Minibinder design against a Flammeovirgaceae anti-sigma factor antagonist

The target was an anti-sigma factor antagonist from Flammeovirgaceae, or possibly one domain of it. The site was mostly helical, running from Tyr54 to Glu72 and from Ser84 to Leu98, and mixed hydrophobic side chains with polar and charged ones.

Target sequence: MSKVEVIQCDEGEFHVIKINGEVDAASSLEIDEVLEQVSKLFRNILVDCTGLTYISSAGIGVFTSRIDEWEEKGTSLVFFGMASNVETVFRILGLDQLLSIVTTIDEAKDLINGLQENS

Starting binder, 93 residues: KKRRKTIKKLLKRALQRFIENFKEFGIDLFEGNPDELSEEEREEFKEINDKLDEVLAKIERYLDDEGFSELVIAFFRSDLFELIIRYIQRFAR

This is the structural model for those sequences.
Amino acid sequence: MSKVEVIQCDEGEFHVIKINGEVDAASSLEIDEVLEQVSKLFRNILVDCTGLTYISSAGIGVFTSRIDEWEEKGTSLVFFGMASNVETVFRILGLDQLLSIVTTIDEAKDLINGLQENS
Amino acid sequence: KKRRKTIKKLLKRALQRFIENFKEFGIDLFEGNPDELSEEEREEFKEINDKLDEVLAKIERYLDDEGFSELVIAFFRSDLFELIIRYIQRFAR
């Protein structure tokens, strides 16, 4: 049984990816496959981390490796709901300056809506 | 040549920021509640820091070398880095 469960749904114009469990080197491949398919949608993405209990360097890498792709497509990806252990890793790595990380889904939606208004 | 210098500068900043932040994480961990860590956990952190210091000393010897970027990338792909990521997530609040 996989250590991770990935659930996808739509919330209006946003595509939501919910990650439950642990993202290690093996399960990061499942996340990478989801991100590859989602990239074809050309939609803004909300990553629901409320069930995310652990993330490996490989798991972080499947997101960071795609930043240029999202910029080229004109789509945004925002994380929300990280537990403190996960958020601390992103902060220690300085990734809070490269990735959009907020607390709630409403904050994530507001961030993307604000980017569209100012672009 | 200009592109290599730009990438090298970005990797140097990433490494420096990681080191500064990880150092502060350790200070907060040990000063916050000294009884929360077992002797084994304190020794594990010290071993991680000793190994990290060795890696940094090696990288600093190559600051002006073309191989600098490759050494920093190798660190971020290393088992040591993954051990650090796991340690942070075990003890972060």
């Amino acid at each position: 049984m996989s250590k991770v469960e990935v659930i996808q749904c739509d919330e209006g114009e946003f595509h939501v990816i919910k990650i439950n469990g642990e993202v290690d080197a093996a399960s990061s491949l499942e996340i990478d496959e989801v991100l590859e398919q989602v990239s074809k949608l050309f939609r803004n993405i909300l990553v629901d981390c409320t069930g995310l209990t652990y993330i490996s360097s490989a798991g972080i890498g499947v997101f960071t490796s795609r930043i240029d792709e999202w910029e080229e497509k004109g789509t945004s990806l925002v994380f929300f709901g990280m537990a403190s252990n996960v958020e601390t890793v992103f902060r220690i790595l300085g990734l809070d300056q490269l990735l959009s990380i907020v607390t709630t889904i409403d904050e994530a939606k507001d961030l993307i809506n604000g980017l569209q208004e100012n672009s | 040549k200009k592109r290599r210098k730009t990438i090298k500068k970005l990797l140097k900043r990433a490494l420096q920021r990681f080191i500064e932040n990880f150092k502060e994480f350790g200070i907060d961990l040990f000063e916050g509640n000294p009884d929360e860590l077992s002797e084994e956990e304190r020794e594990e952190f010290k071993e991680i820091n000793d190994k990290l210091d060795e890696v940094l000393a090696k990288i600093e010897r190559y600051l002006d070398d073309e191989g600098f970027s490759e050494l920093v990338i190798a660190f971020f792909r290393s088992d040591l880095f993954e051990l650090i990521i796991r340690y942070i997530q075990r003890f972060a609040r």

All structures and outcomes here were computed, and none was checked by experiment. Each trial edited the best design so far, called the template, and was compared with it.

Trial 1 changed Phe81 to Val in the binder's fourth helix, and the variant won on predicted affinity. Valine touched the target's Ser57 and Leu93, as the ring had, but the pose shifted. Binder Ile7, Leu11 and Phe76 gained contacts with target Asp68, Leu98 and Leu93 respectively, while some around target Thr88 and Ile92 were lost. The smaller side chain may have let the binder settle differently. This variant became the template.

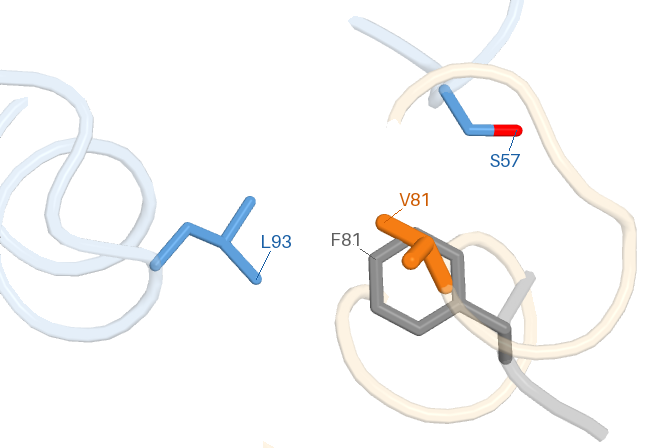
Phe81 to Val beside Ser57 and Leu93, with the old side chain gray, the new one orange and target residues blue. Only one of the repeated predictions is pictured each time, with dashes for its possible hydrogen bonds; only those that persist from model to model count as bonds in the text.

Trial 2 combined Asn21 to Gly with Arg93 to Ser, and predicted association was strongly disfavored. Asn21, in the first helix, had hydrogen-bonded to the backbone of target Arg91 and rested against Ile92. Glycine lost the bond and only grazed Ile92. Binder position 93 made no stable contact before or after, so position 21 was the likelier cause, though it was not isolated.

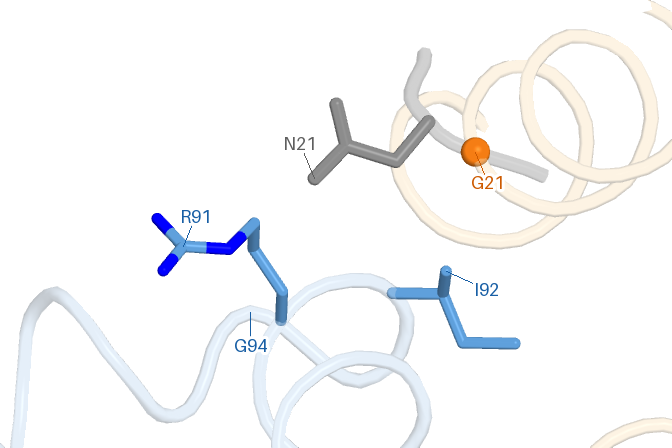
Asn21 to Gly, with target Arg91, Ile92 and Gly94.

Trial 3 paired Leu10 to Arg with Ile73 to Pro, with a neutral effect on predicted binding. Leu10, in the first helix, had only brushed target Gln97 and Leu98, whereas arginine formed a salt bridge with Glu71 and a hydrogen bond to the Leu98 backbone. In the third helix, position 73 traded contact with target Ser65 for packing and a backbone hydrogen bond with Thr64. The new bonds brought no net gain, and the template stayed.

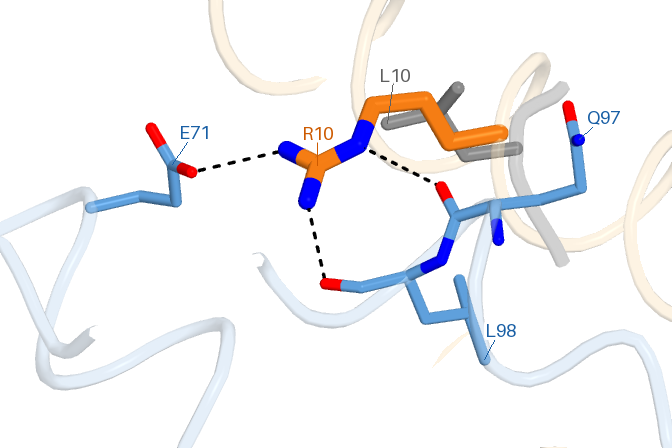
Leu10 to Arg, with target Glu71, Gln97 and Leu98.

Trial 4 paired Leu10 to Arg with Phe76 to Tyr, and the binder's modelled hold tightened. Arg10 again reached target Glu71 and the Leu98 backbone. Tyr76, in the third helix, kept the ring against target Leu93 and Leu95 and added a hydrogen bond to the Leu93 backbone. Tyrosine plausibly suited a hydrophobic patch with a backbone partner at its edge, but neither edit was tested alone. Both were carried into the new template.

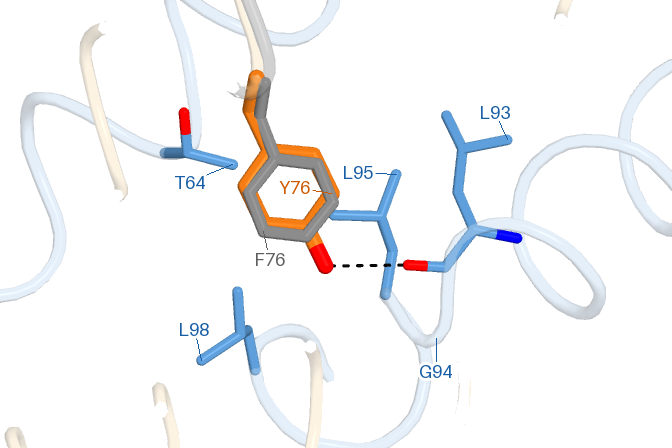
Phe76 to Tyr, with target Thr64, Leu93, Gly94, Leu95 and Leu98.

Trial 5, Arg4 to Lys, was judged neutral for predicted binding. The arginine, near the start of the first helix, had no lasting contact, and lysine merely skimmed target Asp68. This conservative swap at the rim was not kept.

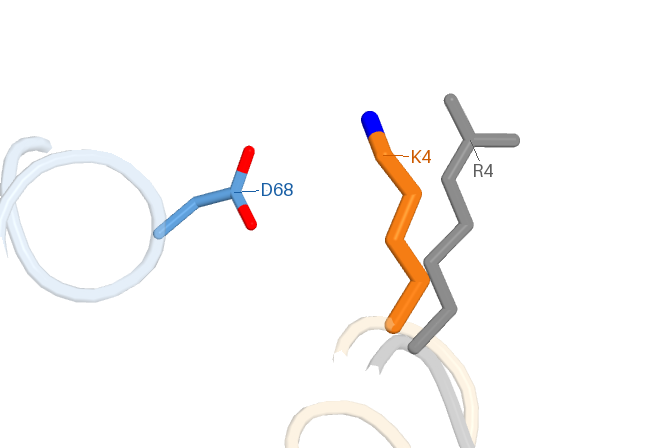
Arg4 to Lys, with target Asp68.

Trial 6, Asn21 to Phe, lost heavily on predicted affinity. The ring still touched target Ile92 but could not hydrogen-bond to the Arg91 backbone. Binder Phe22 and Phe25 lost their contacts with Ile92, and Arg77 lost its backbone bond to target Ser57. As with glycine, the missing hydrogen bond was a plausible cause, perhaps compounded here by bulk.

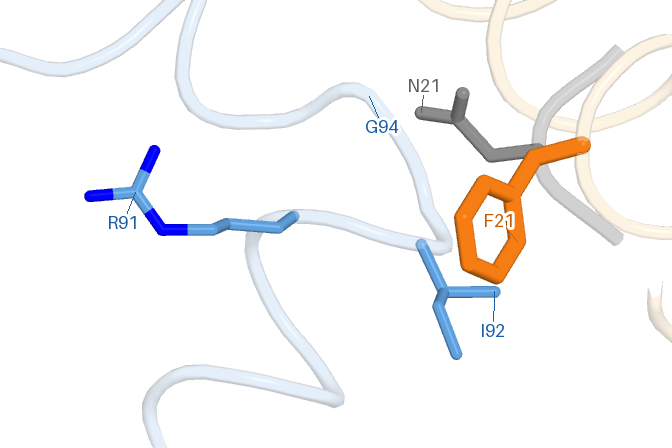
Asn21 to Phe, with target Arg91, Ile92 and Gly94.

In trial 7, Glu82 to Lys, modelled association was far less favorable than the template's. From the fourth helix, the glutamate had hydrogen-bonded to target Tyr54 and to the side chain and backbone of Ser57, while lying against Ser56. Lysine kept only a faint touch on Ser57, and the backbone bonds from binder Arg77 and Ser78 to that serine vanished. These hydroxyl and backbone groups at the start of a target helix apparently needed an acceptor, which the lysine side chain could not supply.

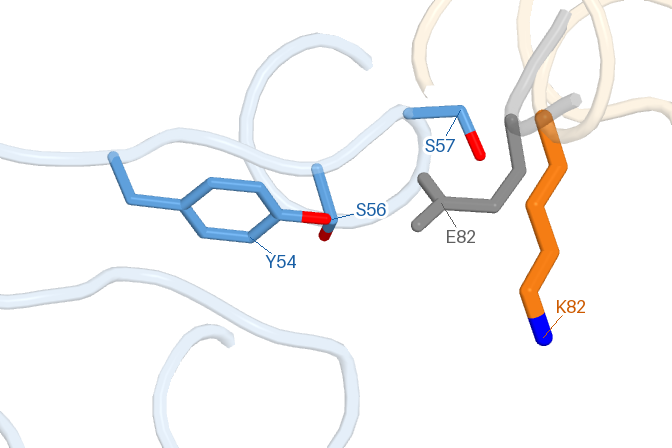
Glu82 to Lys, with target Tyr54, Ser56 and Ser57.

Trial 8 combined Ile7 to Leu with Ile73 to Pro, and the effect on predicted binding was unfavorable. In the first helix, Ile7 had leaned on target Asp68 and Glu71, and leucine kept only Asp68. Pro73 touched target Thr64 as well as Ser65. This trial alone could not say which edit was responsible.

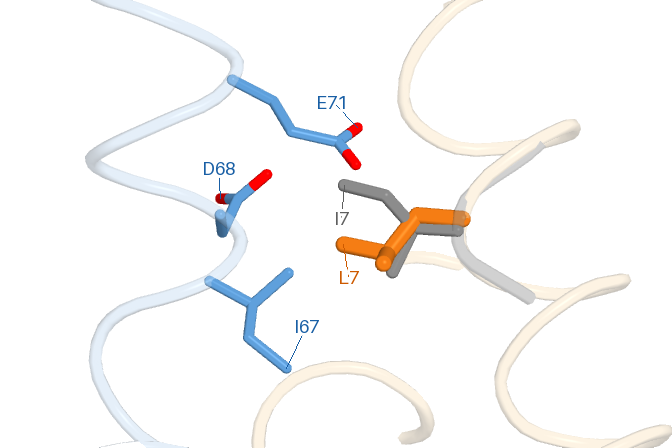
Ile7 to Leu, with target Ile67, Asp68 and Glu71.

Trial 9 made Ile7 to Leu alone, and the predicted hold was essentially unchanged. Leucine again lost Glu71, and binder Glu82 lost a hydrogen bond to target Ser57, without evident cost. That pointed to Pro73 as the liability in trial 8, possibly because proline lacks the backbone NH that a helix uses. The template kept Ile7.

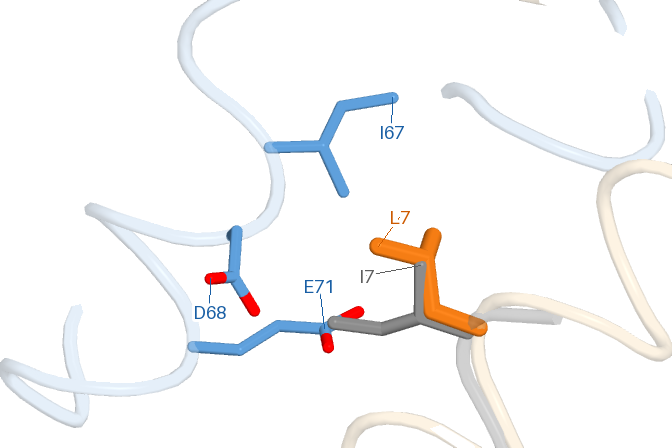
Ile7 to Leu as a single edit, with target Ile67, Asp68 and Glu71.

Trial 10, Ile73 to Pro with Glu82 to Gln, came out as destabilizing for the modelled complex. Glutamine preserved the glutamate's bonds to target Tyr54 and Ser57, and Pro73 again touched Thr64 and Ser65. Binder Ile85 lost contact with target Tyr54, and Gln89 lost its hydrogen bond to target Asn85. With the suspect proline present, the decline could not be assigned to the loss of charge at position 82.

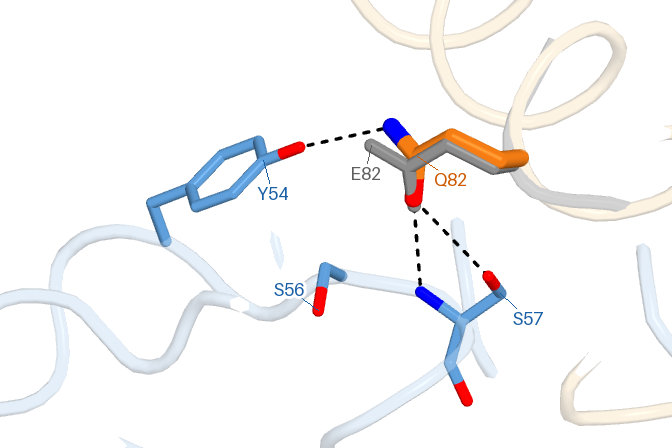
Glu82 to Gln, with target Tyr54, Ser56 and Ser57.

Trial 11, Ala14 to Ser, tied with the template on predicted affinity. This first-helix position exchanged contact with target Leu98 for a hydrogen bond to the Gly94 backbone. The trade seemed to be even, and alanine stayed.

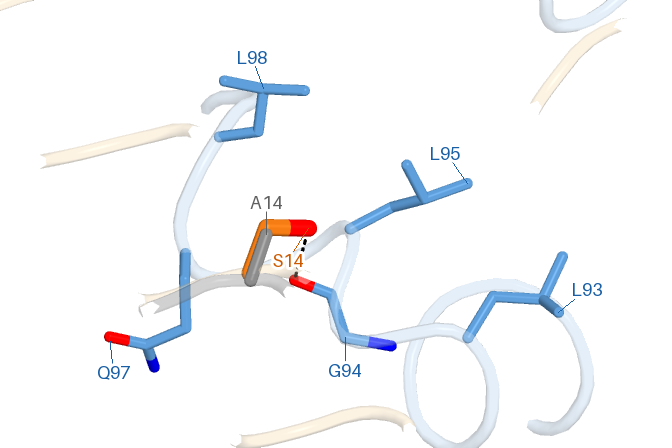
Ala14 to Ser, with target Leu93, Gly94, Leu95, Gln97 and Leu98.

With Glu43 to Ala in trial 12, predicted association was on par with the template. The position lay in the second helix, away from the target, and neither side chain made a persistent contact. The edit was dropped.

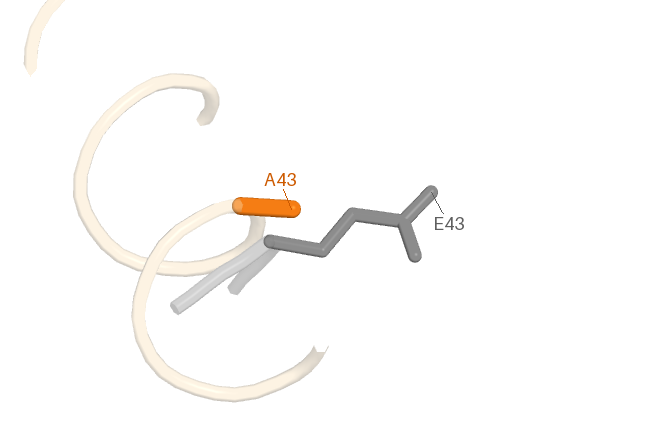
Glu43 to Ala, with no target residue close enough to draw.

Trial 13, Arg10 to Lys, had no clear effect on computed binding. Lysine kept the salt bridge to target Glu71 but not the hydrogen bond to the Leu98 backbone, suggesting that this bond was dispensable. Arginine remained in the template.

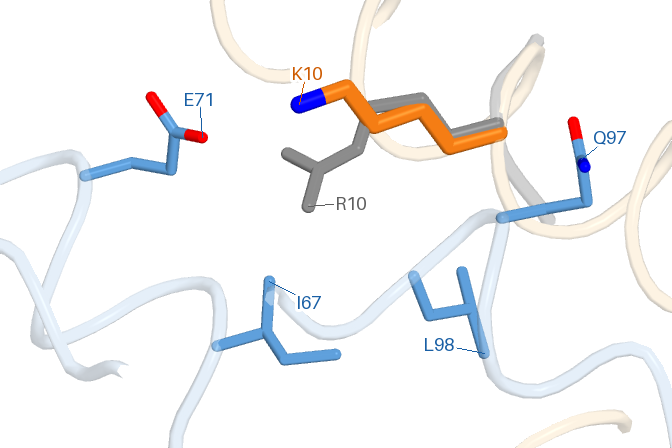
Arg10 to Lys, with target Ile67, Glu71, Gln97 and Leu98.

Trial 14 made Arg17 to Gln and Phe22 to Leu, both in the first helix, and the predicted hold loosened. Gln17 kept contact with target Gln97 and added Gly94, but Leu22 scarcely reached Ile92, where the ring had packed. Thinner cover of Ile92 was a possible cause, although the loss of the arginine could also have contributed.

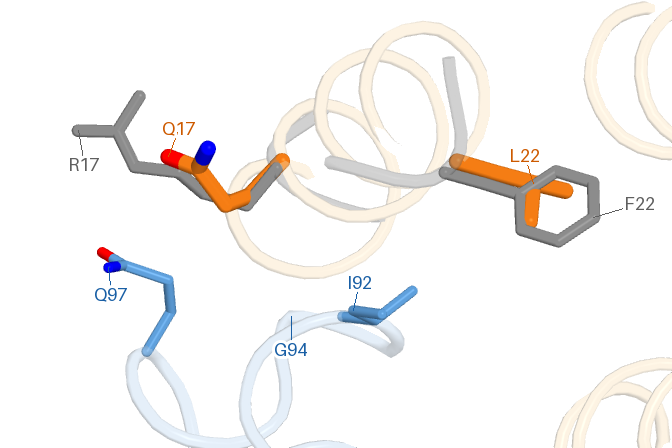
Arg17 to Gln and Phe22 to Leu, with target Ile92, Gly94 and Gln97.

Trial 15, Asn21 to Arg with Arg93 to Leu, was rated neutral for modelled binding. Arg21 kept the bond to the target's Arg91 backbone and the contact with Ile92. It gained a salt bridge to Asp96 but sat near the like charge of Arg91, and these may have offset each other. Unlike glycine and phenylalanine, it could hydrogen-bond through its side chain, which may explain why it was tolerated. Binder residue 93 bonded to target Ser84 through its backbone with either side chain. Neither edit was kept.

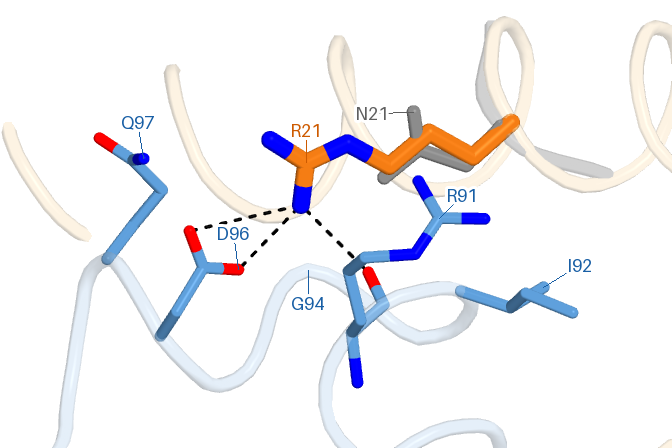
Asn21 to Arg, with target Arg91, Ile92, Gly94, Asp96 and Gln97.

Trial 16 combined Arg17 to Phe with Ile85 to Thr, and the variant lost on predicted affinity. Phe17 touched target Gln97 as arginine had. In the fourth helix, Ile85 had nestled among target Tyr54, Ser56, Ser57, Val89 and Leu93, but threonine reached only Ser56 and Val89. The bonds from binder Arg77 and Ser78 to Ser57, and from Glu82 to Tyr54, also disappeared. A smaller, polar side chain probably filled this spot poorly, though Arg17 was replaced in both this trial and trial 14 and might have mattered too.

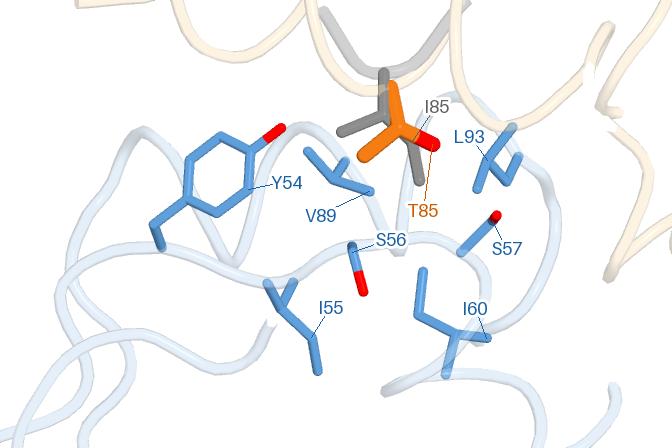
Ile85 to Thr, with target Tyr54, Ile55, Ser56, Ser57, Ile60, Val89 and Leu93.

The best design overall was the template from trial 4, carrying Leu10 to Arg, Phe76 to Tyr and Phe81 to Val. It was predicted to bind far better than the starting binder, with a confidently modelled interface.

Final sequence: KKRRKTIKKRLKRALQRFIENFKEFGIDLFEGNPDELSEEEREEFKEINDKLDEVLAKIERYLDDEGFSELVIAFYRSDLVELIIRYIQRFAR

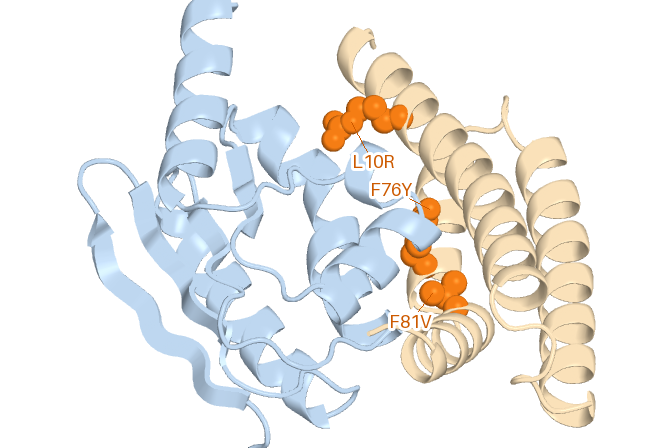
The final complex, with the target pale blue, the binder pale orange and side chains changed from the start as orange spheres.

The predictions favored hydrophobic cover of the target's Val89, Ile92, Leu93 and Leu95, flanked by polar anchors. The clearest preferences in the binder were valine over phenylalanine at 81, an acceptor such as glutamate at 82 facing target Tyr54 and Ser57, and a side chain at 21 able to hydrogen-bond to the target's Arg91 backbone. Tyrosine at 76 and a positive charge at 10, facing target Glu71, were favored as a pair. Ile85, Phe22 and Arg17 looked worth keeping, on the weaker evidence of combined edits, while positions 4, 7, 14 and 43 tolerated the swaps tried. The predictions argued against lysine at 82, glycine or phenylalanine at 21 and, less firmly, proline at 73.